Client: The target is a PqqD family protein from Desulfosporosinus.

Target sequence: MTFKIKLKTGFFKTQPYDLILGKGQIILTPLEDNYDRCLVINGEDLQAIWIIIRNVSAELEIMTATNSYIASFTDHTYLEEVSIVLAKEFGRKVILQDEF

Starting antibody Fv: VH: EVKLVESGGGLVQPGGSLKLSCAASGITFDESSMSWVRQTPEKRLEWVAYIGYVFGFKYYPDTVKGRFTISRDNAKNSLYLQMSSLRSEDTAMYYCARAPFDEDYGLFMDVWGAGTTVTVSS VL: DIQMTQSPSSLSASLGGKVTITCKASQDIDNYLAWYQHKPGKGPRLLIQYASTLRPDIPSRFTGSGSGRDYSFSISNLEPEDIAIYYCLQYKNGYTFGGGTQLEIK

The predicted pose of the binder on its target:
Amino acid sequence: MTFKIKLKTGFFKTQPYDLILGKGQIILTPLEDNYDRCLVINGEDLQAIWIIIRNVSAELEIMTATNSYIASFTDHTYLEEVSIVLAKEFGRKVILQDEF
Amino acid sequence: EVKLVESGGGLVQPGGSLKLSCAASGITFDESSMSWVRQTPEKRLEWVAYIGYVFGFKYYPDTVKGRFTISRDNAKNSLYLQMSSLRSEDTAMYYCARAPFDEDYGLFMDVWGAGTTVTVSS
Amino acid sequence: DIQMTQSPSSLSASLGGKVTITCKASQDIDNYLAWYQHKPGKGPRLLIQYASTLRPDIPSRFTGSGSGRDYSFSISNLEPEDIAIYYCLQYKNGYTFGGGTQLEIK
């Protein structure tokens, strides 16, 4: 299943990506043709996925042993669908950040 | 066979409170997202609340946000709508509905109950 | 918020005839549109999902079409049991129903 997100690619920079979930994998595919790489994260390499609720947006922090990826949604529209798919694919590795 | 039965409707004064219930059978309730939808006397349908099953995320339109609270009890296969600060425009037939997720087709509402009537009148 | 404009608000047609109901969204909803039939004393019945996908137990004389912002729903070979109120629903972002169409058979 594919979701449109913005991936943090620099200190102040985000880029449009497709987030593809399925087959025990997270695939991040750049939407712009500027030599950005497709990233494949296998579930076995995944340590955690944090779902972080912001005022009008939501973020996924995807954590592996070596890297952390921050994907953002511009609103909460996909949050329910994303949470269902993430829980199905990755189970207990999916964590909702507690309310402050 | 999926069956949804609403209850708890009645007559209430403006500013009052009322709690609706929906009993579900024939589904895996703890793996089902649920909604409340109302039909006004003018025959308009208006969605009023949604609750997910993974993290229990709750969503409301602005018209009821802060006044209505959706909740669920998975042990009892039951969905609830706590309504507070009721207004005359909340007068409607209230339906519970199942909102299954389809990877290709999204979160549409497929099975509905027959409804319970709420009348807000002085 | 996505607004839905459903037309007409009521219509009358003969048995065996055909009717068409339209819904227009305030923005592109990417076929996340459903059609419901509602009869007194019962809950709404889902007829069509994803603009054109007919539910398995619904007769093929019910059809849906459209894309983007503009969607249509048709009933052919009208039968007395088709007397009802019909609603579209967008479900791309939240849930917004059209204003409804009362169908009468004359």
């Amino acid at each position: 299943m594919t979701f449109k997100i913005k991936l943090k690619t620099g200190f102040f920079k985000t880029q449009p990506y497709d987030l593809i979930l399925g087959k025990g994998q997270i695939i991040l595919t750049p939407l712009e043709d500027n030599y950005d790489r497709c990233l494949v994260i296998n579930g076995e390499d995944l340590q955690a996925i944090w779902i972080i609720i912001r005022n009008v947006s939501a973020e996924l922090e995807i954590m592996t042993a070596t890297n952390s990826y921050i994907a953002s949604f511009t609103d909460h529209t996909y949050l329910e669908e994303v949470s269902i798919v993430l829980a199905k694919e990755f189970g207990r590795k999916v964590i909702l950040q507690d309310e402050f | 066979e999926v069956k949804l039965v609403e209850s708890g409707g009645g007559l209430v004064q403006p500013g009052g409170s009322l709690k609706l219930s929906c009993a579900a059978s024939g589904i895996t309730f703890d793996e089902s997202s649920m909604s409340w939808v109302r039909q006004t006397p003018e025959k308009r349908l208006e969605w009023v609340a949604y609750i997910g099953y993974v993290f229990g995320f709750k969503y409301y339109p602005d018209t009821v946000k802060g006044r209505f609270t959706i909740s669920r009890d998975n042990a009892k296969n039951s969905l609830y709508l706590q309504m507070s600060s009721l207004r005359s425009e909340d007068t409607a037939m209230y339906y519970c509905a199942r909102a299954p997720f389809d990877e290709d087709y999204g979160l549409f509402m497929d099975v509905w109950g027959a409804g319970t009537t709420v009348t807000v009148s002085s | 918020d996505i607004q839905m404009t459903q037309s007409p608000s009521s219509l009358s047609a003969s048995l065996g005839g055909k009717v068409t109901i339209t819904c227009k969204a305030s923005q592109d909803i990417d076929n996340y549109l459903a059609w419901y039939q509602h009869k007194p004393g019962k809950g709404p019945r889902l007829l069509i999902q994803y603009a054109s996908t007919l539910r398995p137990d619904i007769p093929s004389r019910f059809t849906g079409s459209g894309s983007g912002r503009d969607y249509s729903f048709s009933i052919s070979n009208l039968e007395p049991e088709d007397i009802a109120i019909y609603y579209c629903l967008q479900y791309k972002n939240g849930y917004t129903f059209g204003g409804g169409t009362q169908l009468e058979i004359k």

Consultant: All the structures and binding effects we discuss are predictions, and none is a measurement.

Client: The first trial is H:F55N, with each chain numbered sequentially, H: and L: marking the heavy and light chains, and target residues unprefixed. H:Phe55, in CDR-H2, nestles against Ile51, Ser83, Val94 and Leu96. Is this a predicted improvement?

Consultant: No, a large step backward, with no reliable binding pose. A small, polar asparagine probably cannot cover that mostly hydrophobic patch. The starting design remains our template, the best so far, on which each trial builds.

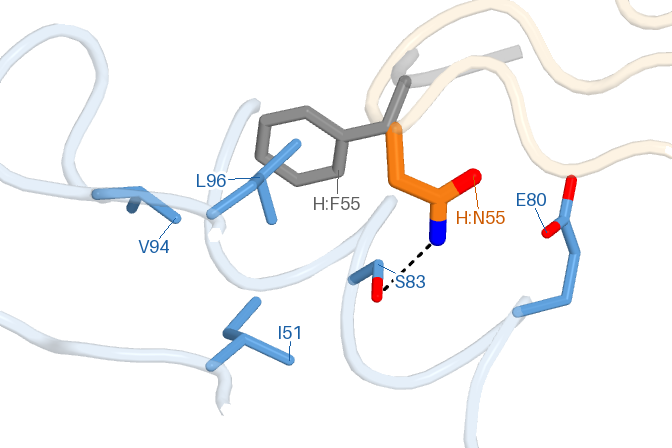
H:F55N beside Ile51, Ser83, Val94 and Leu96, with the old side chain gray, the new one orange and target residues blue. Here and below, any dashes link polar atoms that lie close in one sampled model; the text follows the consensus of the predictions, so the two can differ.

Client: L:D30E + L:Y91R changes residues in CDR-L1 and CDR-L3 that have no steady target contact. Is that favourable?

Consultant: Yes, it is predicted to be favourable and becomes the template. L:Arg91 forms a salt bridge with Glu81, while L:Glu30 stays unengaged. Elsewhere, H:Glu103 pairs with Lys88, L:Lys92 hydrogen-bonds to Tyr78 and H:Phe57 meets Glu80. Complementing the target helix's acidic Glu81 plausibly helps, though neither mutation is tested alone.

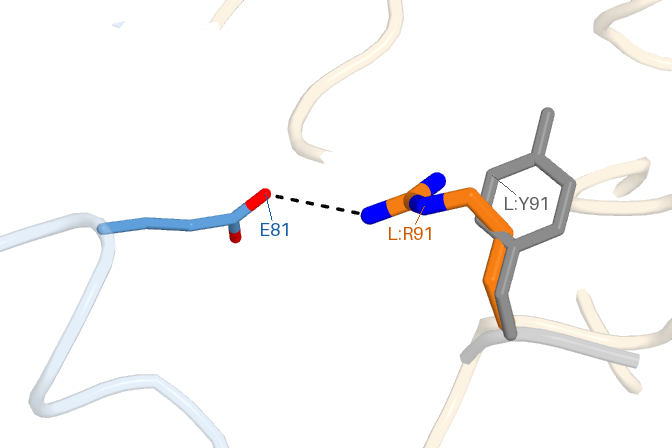
L:Y91R with target Glu81.

Client: In H:F101L + L:R55K, the CDR-H3 phenylalanine lies against Met1, Glu81, Ile84 and Val85, while the CDR-L2 arginine has no lasting contact. Is the variant stronger or weaker?

Consultant: Weaker, by prediction. Leucine reaches the same residues, so the contacts alone don't explain it. It may fill the space less well than a broad ring.

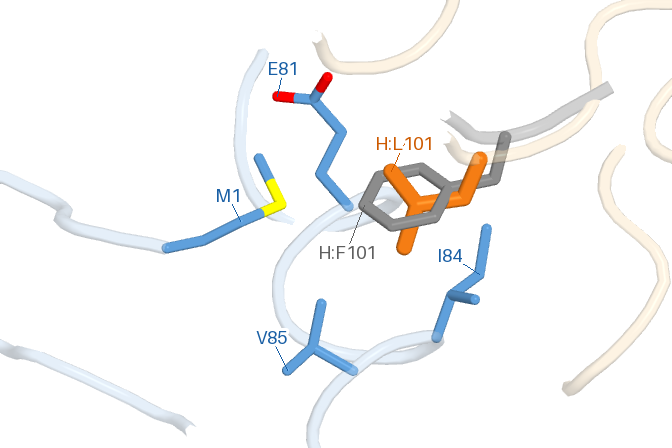
H:F101L with Met1, Glu81, Ile84 and Val85.

Client: Would binding be better or worse after H:Y53H + H:P100E? H:Tyr53 in CDR-H2 rests on Ile84, and H:Pro100 in CDR-H3 has no regular target partner.

Consultant: Neither, it is expected to be similar, so the template stays. Histidine still rests on Ile84, although H:Phe57 loses Glu80. A different ring seems adequate here.

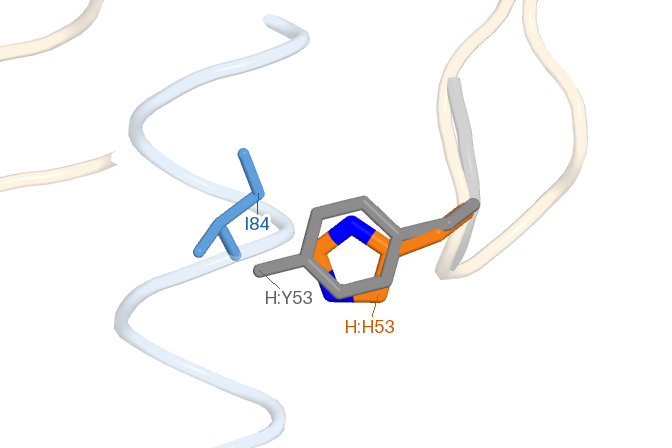
H:Y53H beside Ile84.

Client: H:F101Y + H:L107K replaces the ring on Met1, Glu81, Ile84 and Val85, plus a CDR-H3 leucine touching Glu81 and Ile84. Does that improve or spoil binding?

Consultant: It badly spoils predicted binding, and no trustworthy pose emerges. A hydroxyl or a charge may be costly to bury near Ile84, but their effects can't be separated.

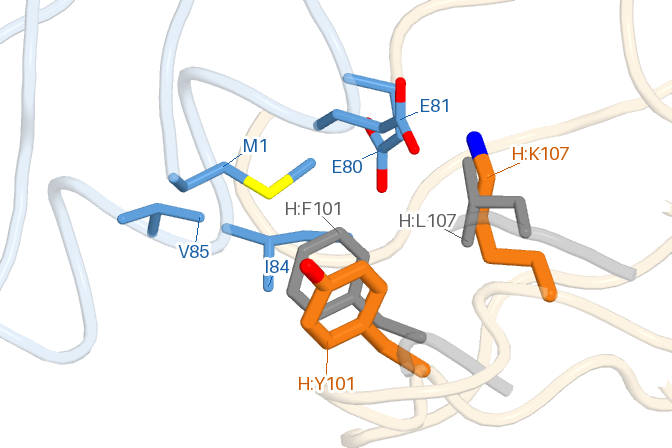
H:F101Y + H:L107K with Met1, Glu80, Glu81, Ile84 and Val85.

Client: In CDR-H2, H:Gly52 grazes Glu80, and H:Tyr59 brushes His76, Leu79 and Glu80. Is H:G52S + H:Y59G an improvement?

Consultant: No, a major predicted setback, with the binder's placement uncertain. Such light contacts hardly explain it. Serine might crowd the loop, or losing the tyrosine might loosen it.

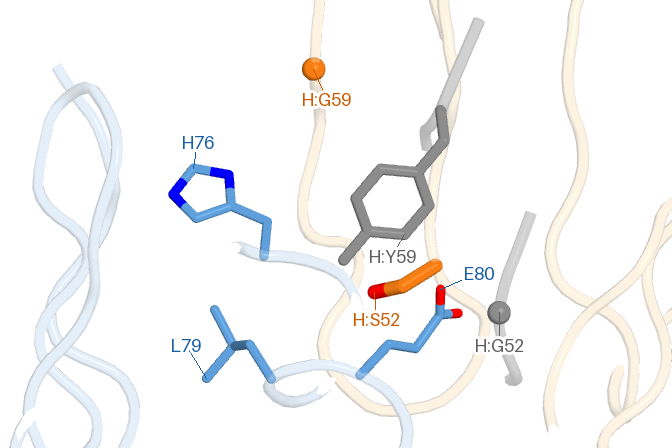
H:G52S + H:Y59G near His76, Leu79 and Glu80.

Client: L:Gly94 in CDR-L3 makes no consistent contact. Is L:G94Y favourable?

Consultant: It is predicted to be neutral and isn't kept. The tyrosine leans on Thr77, and L:Asn93 gains a hydrogen bond to that residue, but these extra loop contacts apparently add little.

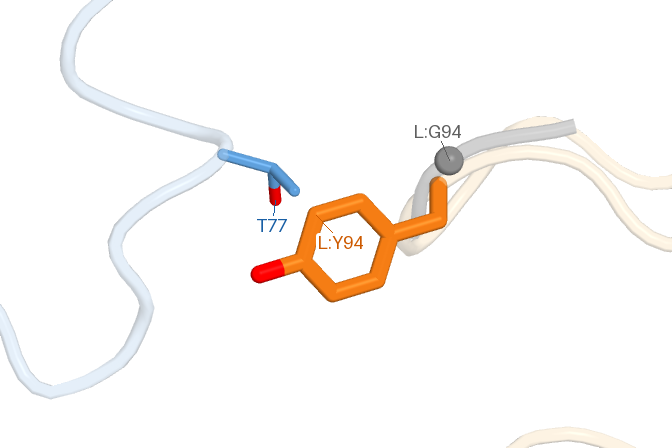
L:G94Y beside Thr77.

Client: What about H:F101L alone, removing the ring against Met1, Glu81, Ile84 and Val85? Stronger or weaker?

Consultant: Much weaker in the prediction, with no dependable pose. This isolates the mutation and suggests that hydrophobicity without the ring's shape is insufficient. Why the drop is milder alongside L:R55K is unclear.

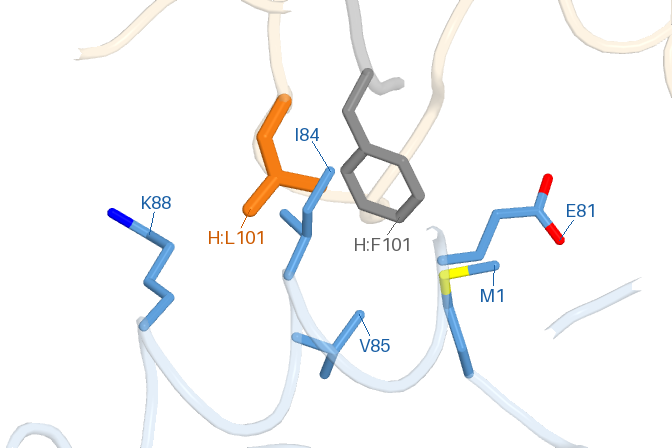
H:F101L among Met1, Glu81, Ile84, Val85 and Lys88.

Client: H:F101R + H:L107N changes both CDR-H3 residues that share Glu81 and Ile84. Would it bind better or worse?

Consultant: Far worse, as modelled, and its position on the target is unresolved. Although Glu81 offers arginine an opposite charge, stripping the nonpolar cover from Ile84 and Val85 probably costs too much.

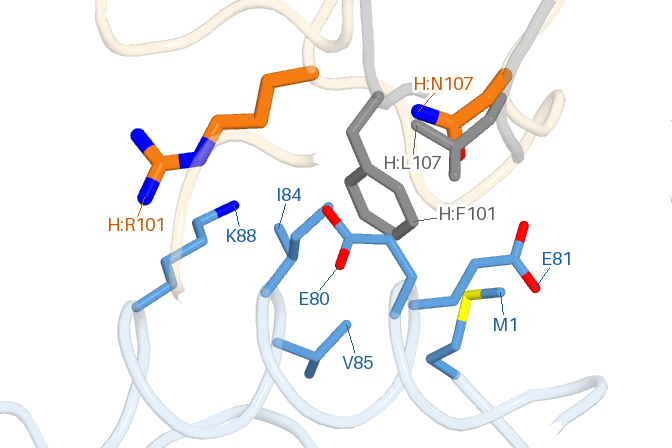
H:F101R + H:L107N laid onto the template's pose, with Met1, Glu81, Ile84 and Val85.

Client: H:Ser33 in CDR-H1 skims Glu80 and Ile84, and H:Glu103 in CDR-H3 forms a salt bridge with Lys88. Does H:S33G + H:E103V improve or spoil binding?

Consultant: It seems to do neither in the prediction, so the template stands. Glycine has no steady contact, valine just reaches Met1, and H:Phe57 loses Glu80. The Lys88 bridge looks dispensable, perhaps because water competes for those charges.

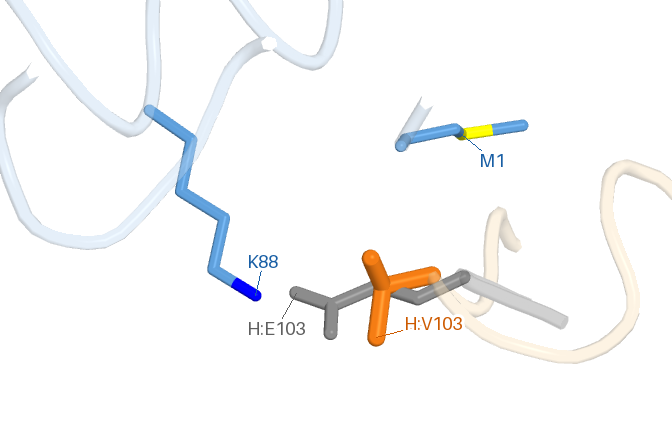
H:E103V with Met1 and Lys88.

Client: H:Y53F takes the hydroxyl off the ring resting on Ile84. Is that an improvement?

Consultant: No, it is predicted to be roughly equal and isn't adopted. Phenylalanine keeps the Ile84 contact, while L:Asn93 slips off Thr77. The hydroxyl appears unnecessary.

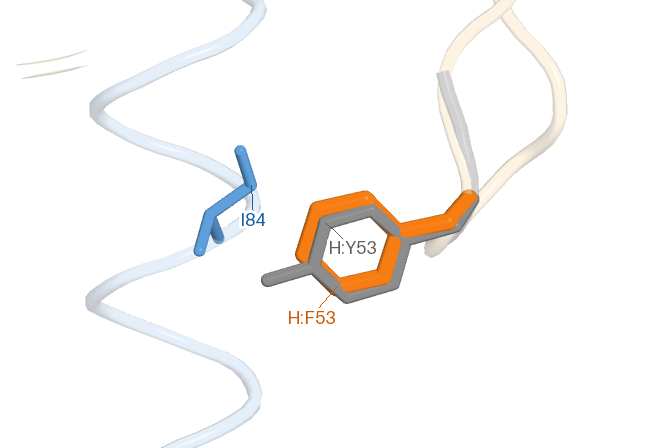
H:Y53F beside Ile84.

Client: H:Tyr50 in CDR-H2 presses against Glu80 and hydrogen-bonds to it. Is H:Y50T favourable?

Consultant: Yes, highly favourable by prediction, and it becomes the template. Threonine makes no steady contact, but Glu80 now hydrogen-bonds to H:Tyr59 and the H:Tyr53 backbone, and L:Glu30 reaches Lys4. Meanwhile H:Val54 leaves Ala87, H:Phe57 leaves Glu80, and L:Lys92 loses its bond to Tyr78. Removing bulk may let Glu80 settle among better partners.

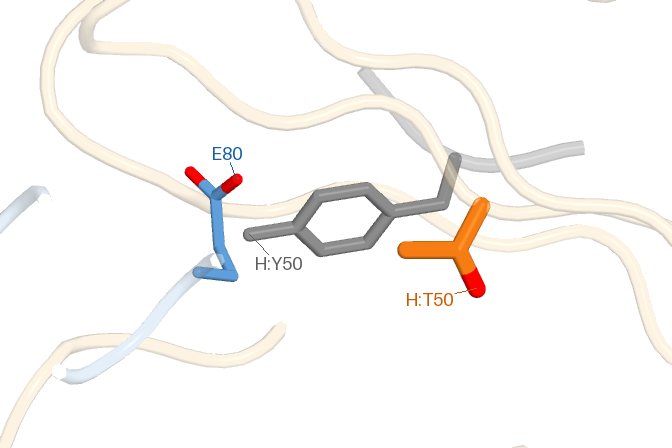
H:Y50T with Glu80.

Client: On this template, H:Phe101 still touches Met1, Glu81, Ile84 and Val85. Is the H:F101L variant stronger or weaker here?

Consultant: Weaker, as computed. Leucine keeps Met1 and Ile84 but loses Glu81 and Val85, and L:Glu30 comes away from Lys4. The smaller side chain seems unable to span the site.

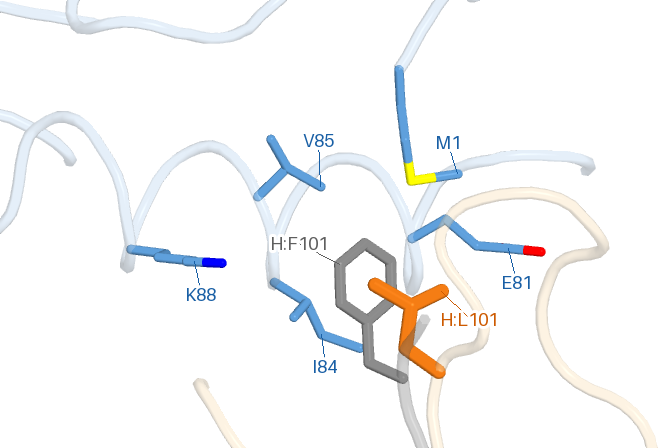
H:F101L alongside Met1, Glu81, Ile84, Val85 and Lys88.

Client: L:Tyr32 in CDR-L1 sits against Tyr78, while L:Arg55 has no stable contact. Would binding be better or worse after L:Y32S + L:R55K?

Consultant: Better, according to the prediction, and both mutations join the template. Neither new residue steadily touches the target, but L:Asn93 gains contact with Thr77. The smaller serine may let the light chain fit that loop better, though the credit can't be assigned.

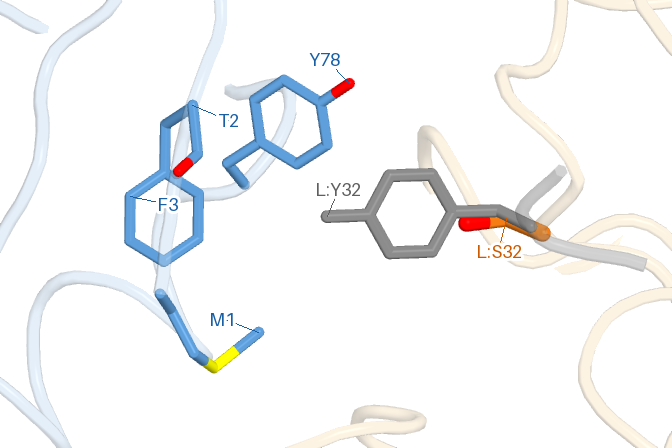
L:Y32S with Met1, Thr2, Phe3 and Tyr78.

Client: H:F55L + H:F101W changes the ring on Ile51, Ser83, Val94 and Leu96, and the one on Met1, Glu81, Ile84 and Val85. Does it improve or spoil binding?

Consultant: It is predicted to spoil it severely. Leucine misses Val94, while tryptophan keeps the old partners. H:Tyr59 loses its Glu80 bond, and L:Lys92 and L:Asn93 leave Thr77, although L:Lys92 bonds to Tyr78. One site may be underfilled, the other crowded, or both.

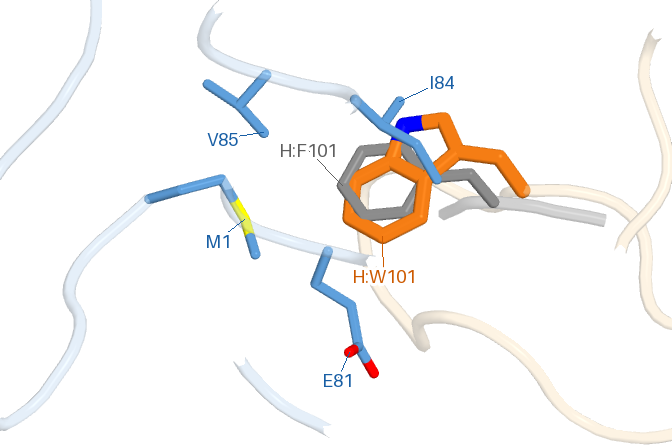
H:F101W with Met1, Glu81, Ile84 and Val85.

Client: Is H:F55Q an improvement, changing only the ring on Ile51, Ser83, Val94 and Leu96?

Consultant: No, a big step backward in predicted binding. Glutamine retains only Leu96. Glu80 trades its H:Tyr59 bond for one with H:Ser33 and a salt bridge with L:Arg91, and L:Lys92 bonds to Tyr78 backbone to backbone. These polar gains apparently can't replace the hydrophobic packing.

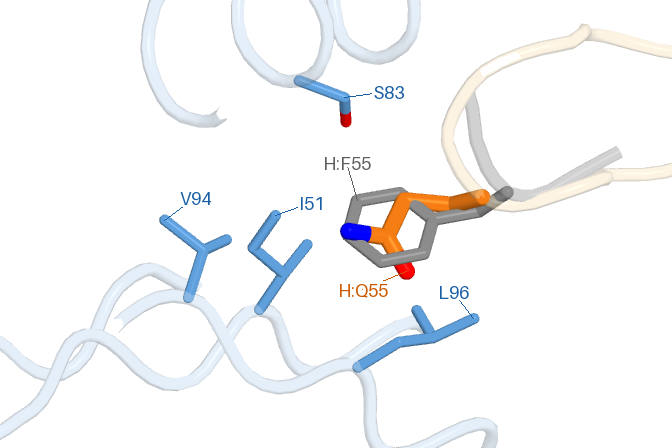
H:F55Q with Ile51, Ser83, Val94 and Leu96.

Client: H:Tyr59 lies against Leu79 and Glu80, hydrogen-bonding to the latter, while L:Glu30 touches Lys4 and bonds to Tyr78. Is H:Y59R + L:E30Q favourable?

Consultant: No, it is expected to be unfavourable. Arginine only brushes Asp75 and His76, and glutamine keeps Tyr78 but loses Lys4. Glu80 again turns to H:Ser33 and L:Arg91, and L:Asn93 leaves Thr77. Losing either the tyrosine's fit or the charge near Lys4 could be responsible.

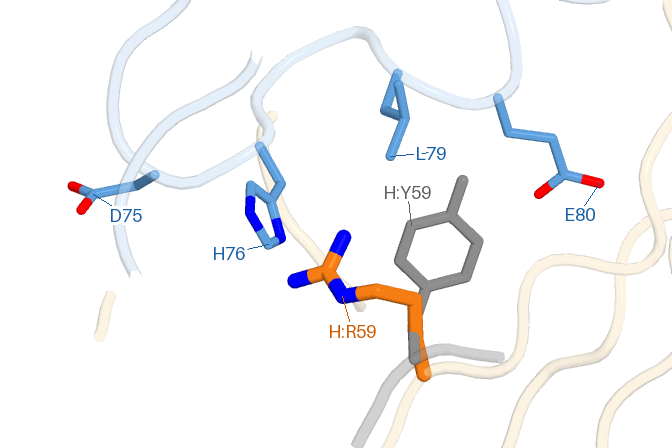
H:Y59R near Asp75, His76, Leu79 and Glu80.

Client: H:L107N + L:E30D alters the leucine against Glu80, Glu81 and Ile84, and the glutamate reaching Lys4 and Tyr78. Stronger or weaker?

Consultant: Far weaker by prediction, with no convincing pose. Asparagine probably suits Ile84 poorly, and aspartate may be too short for the glutamate's contacts. Either could account for the loss.

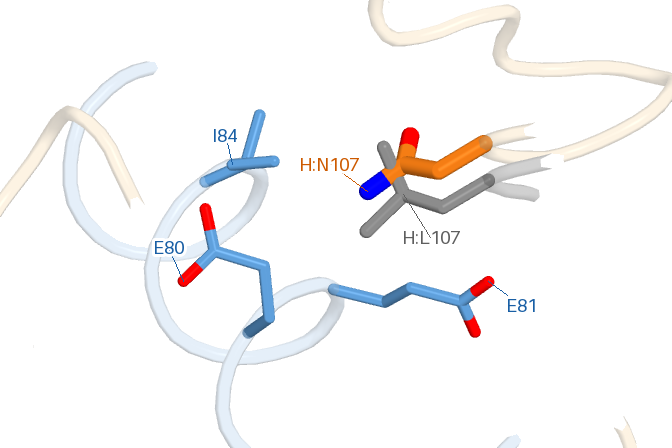
H:L107N with Glu80, Glu81 and Ile84.

Client: Which design is best overall?

Consultant: The one carrying H:Y50T + L:D30E + L:Y32S + L:R55K + L:Y91R. It is predicted to bind far better than the start, with a confidently modelled interface.

Final design: VH: EVKLVESGGGLVQPGGSLKLSCAASGITFDESSMSWVRQTPEKRLEWVATIGYVFGFKYYPDTVKGRFTISRDNAKNSLYLQMSSLRSEDTAMYYCARAPFDEDYGLFMDVWGAGTTVTVSS VL: DIQMTQSPSSLSASLGGKVTITCKASQDIENSLAWYQHKPGKGPRLLIQYASTLKPDIPSRFTGSGSGRDYSFSISNLEPEDIAIYYCLQRKNGYTFGGGTQLEIK

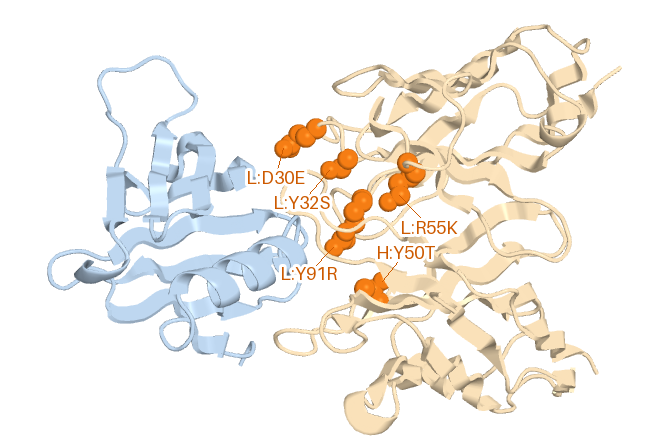
The final complex, with the target pale blue, the binder pale orange and side chains that differ from the start as orange spheres.

Client: So what does this target want from a binder?

Consultant: The predictions favour two phenylalanine anchors: H:Phe55 on the patch around Ile51, Val94 and Leu96, and H:Phe101 across Met1 and the helix at Ile84 and Val85. Nonpolar H:Leu107 also seems worth keeping, though it is never changed alone.

For the helix's acids, they favour a small residue at H:50, with H:Tyr59 bonding to Glu80, and a positive L:Arg91 facing Glu81. At the edge, the best design sets L:Glu30 by Lys4 and Tyr78, and L:Lys92 and L:Asn93 along the loop around Thr77. Other rings appear tolerated at H:53, and the Lys88 bridge looks optional.

They argue against polar or smaller replacements for either anchor, and against judging a mutation by added contacts alone, since removing a bulky contacting residue can give a better predicted fit.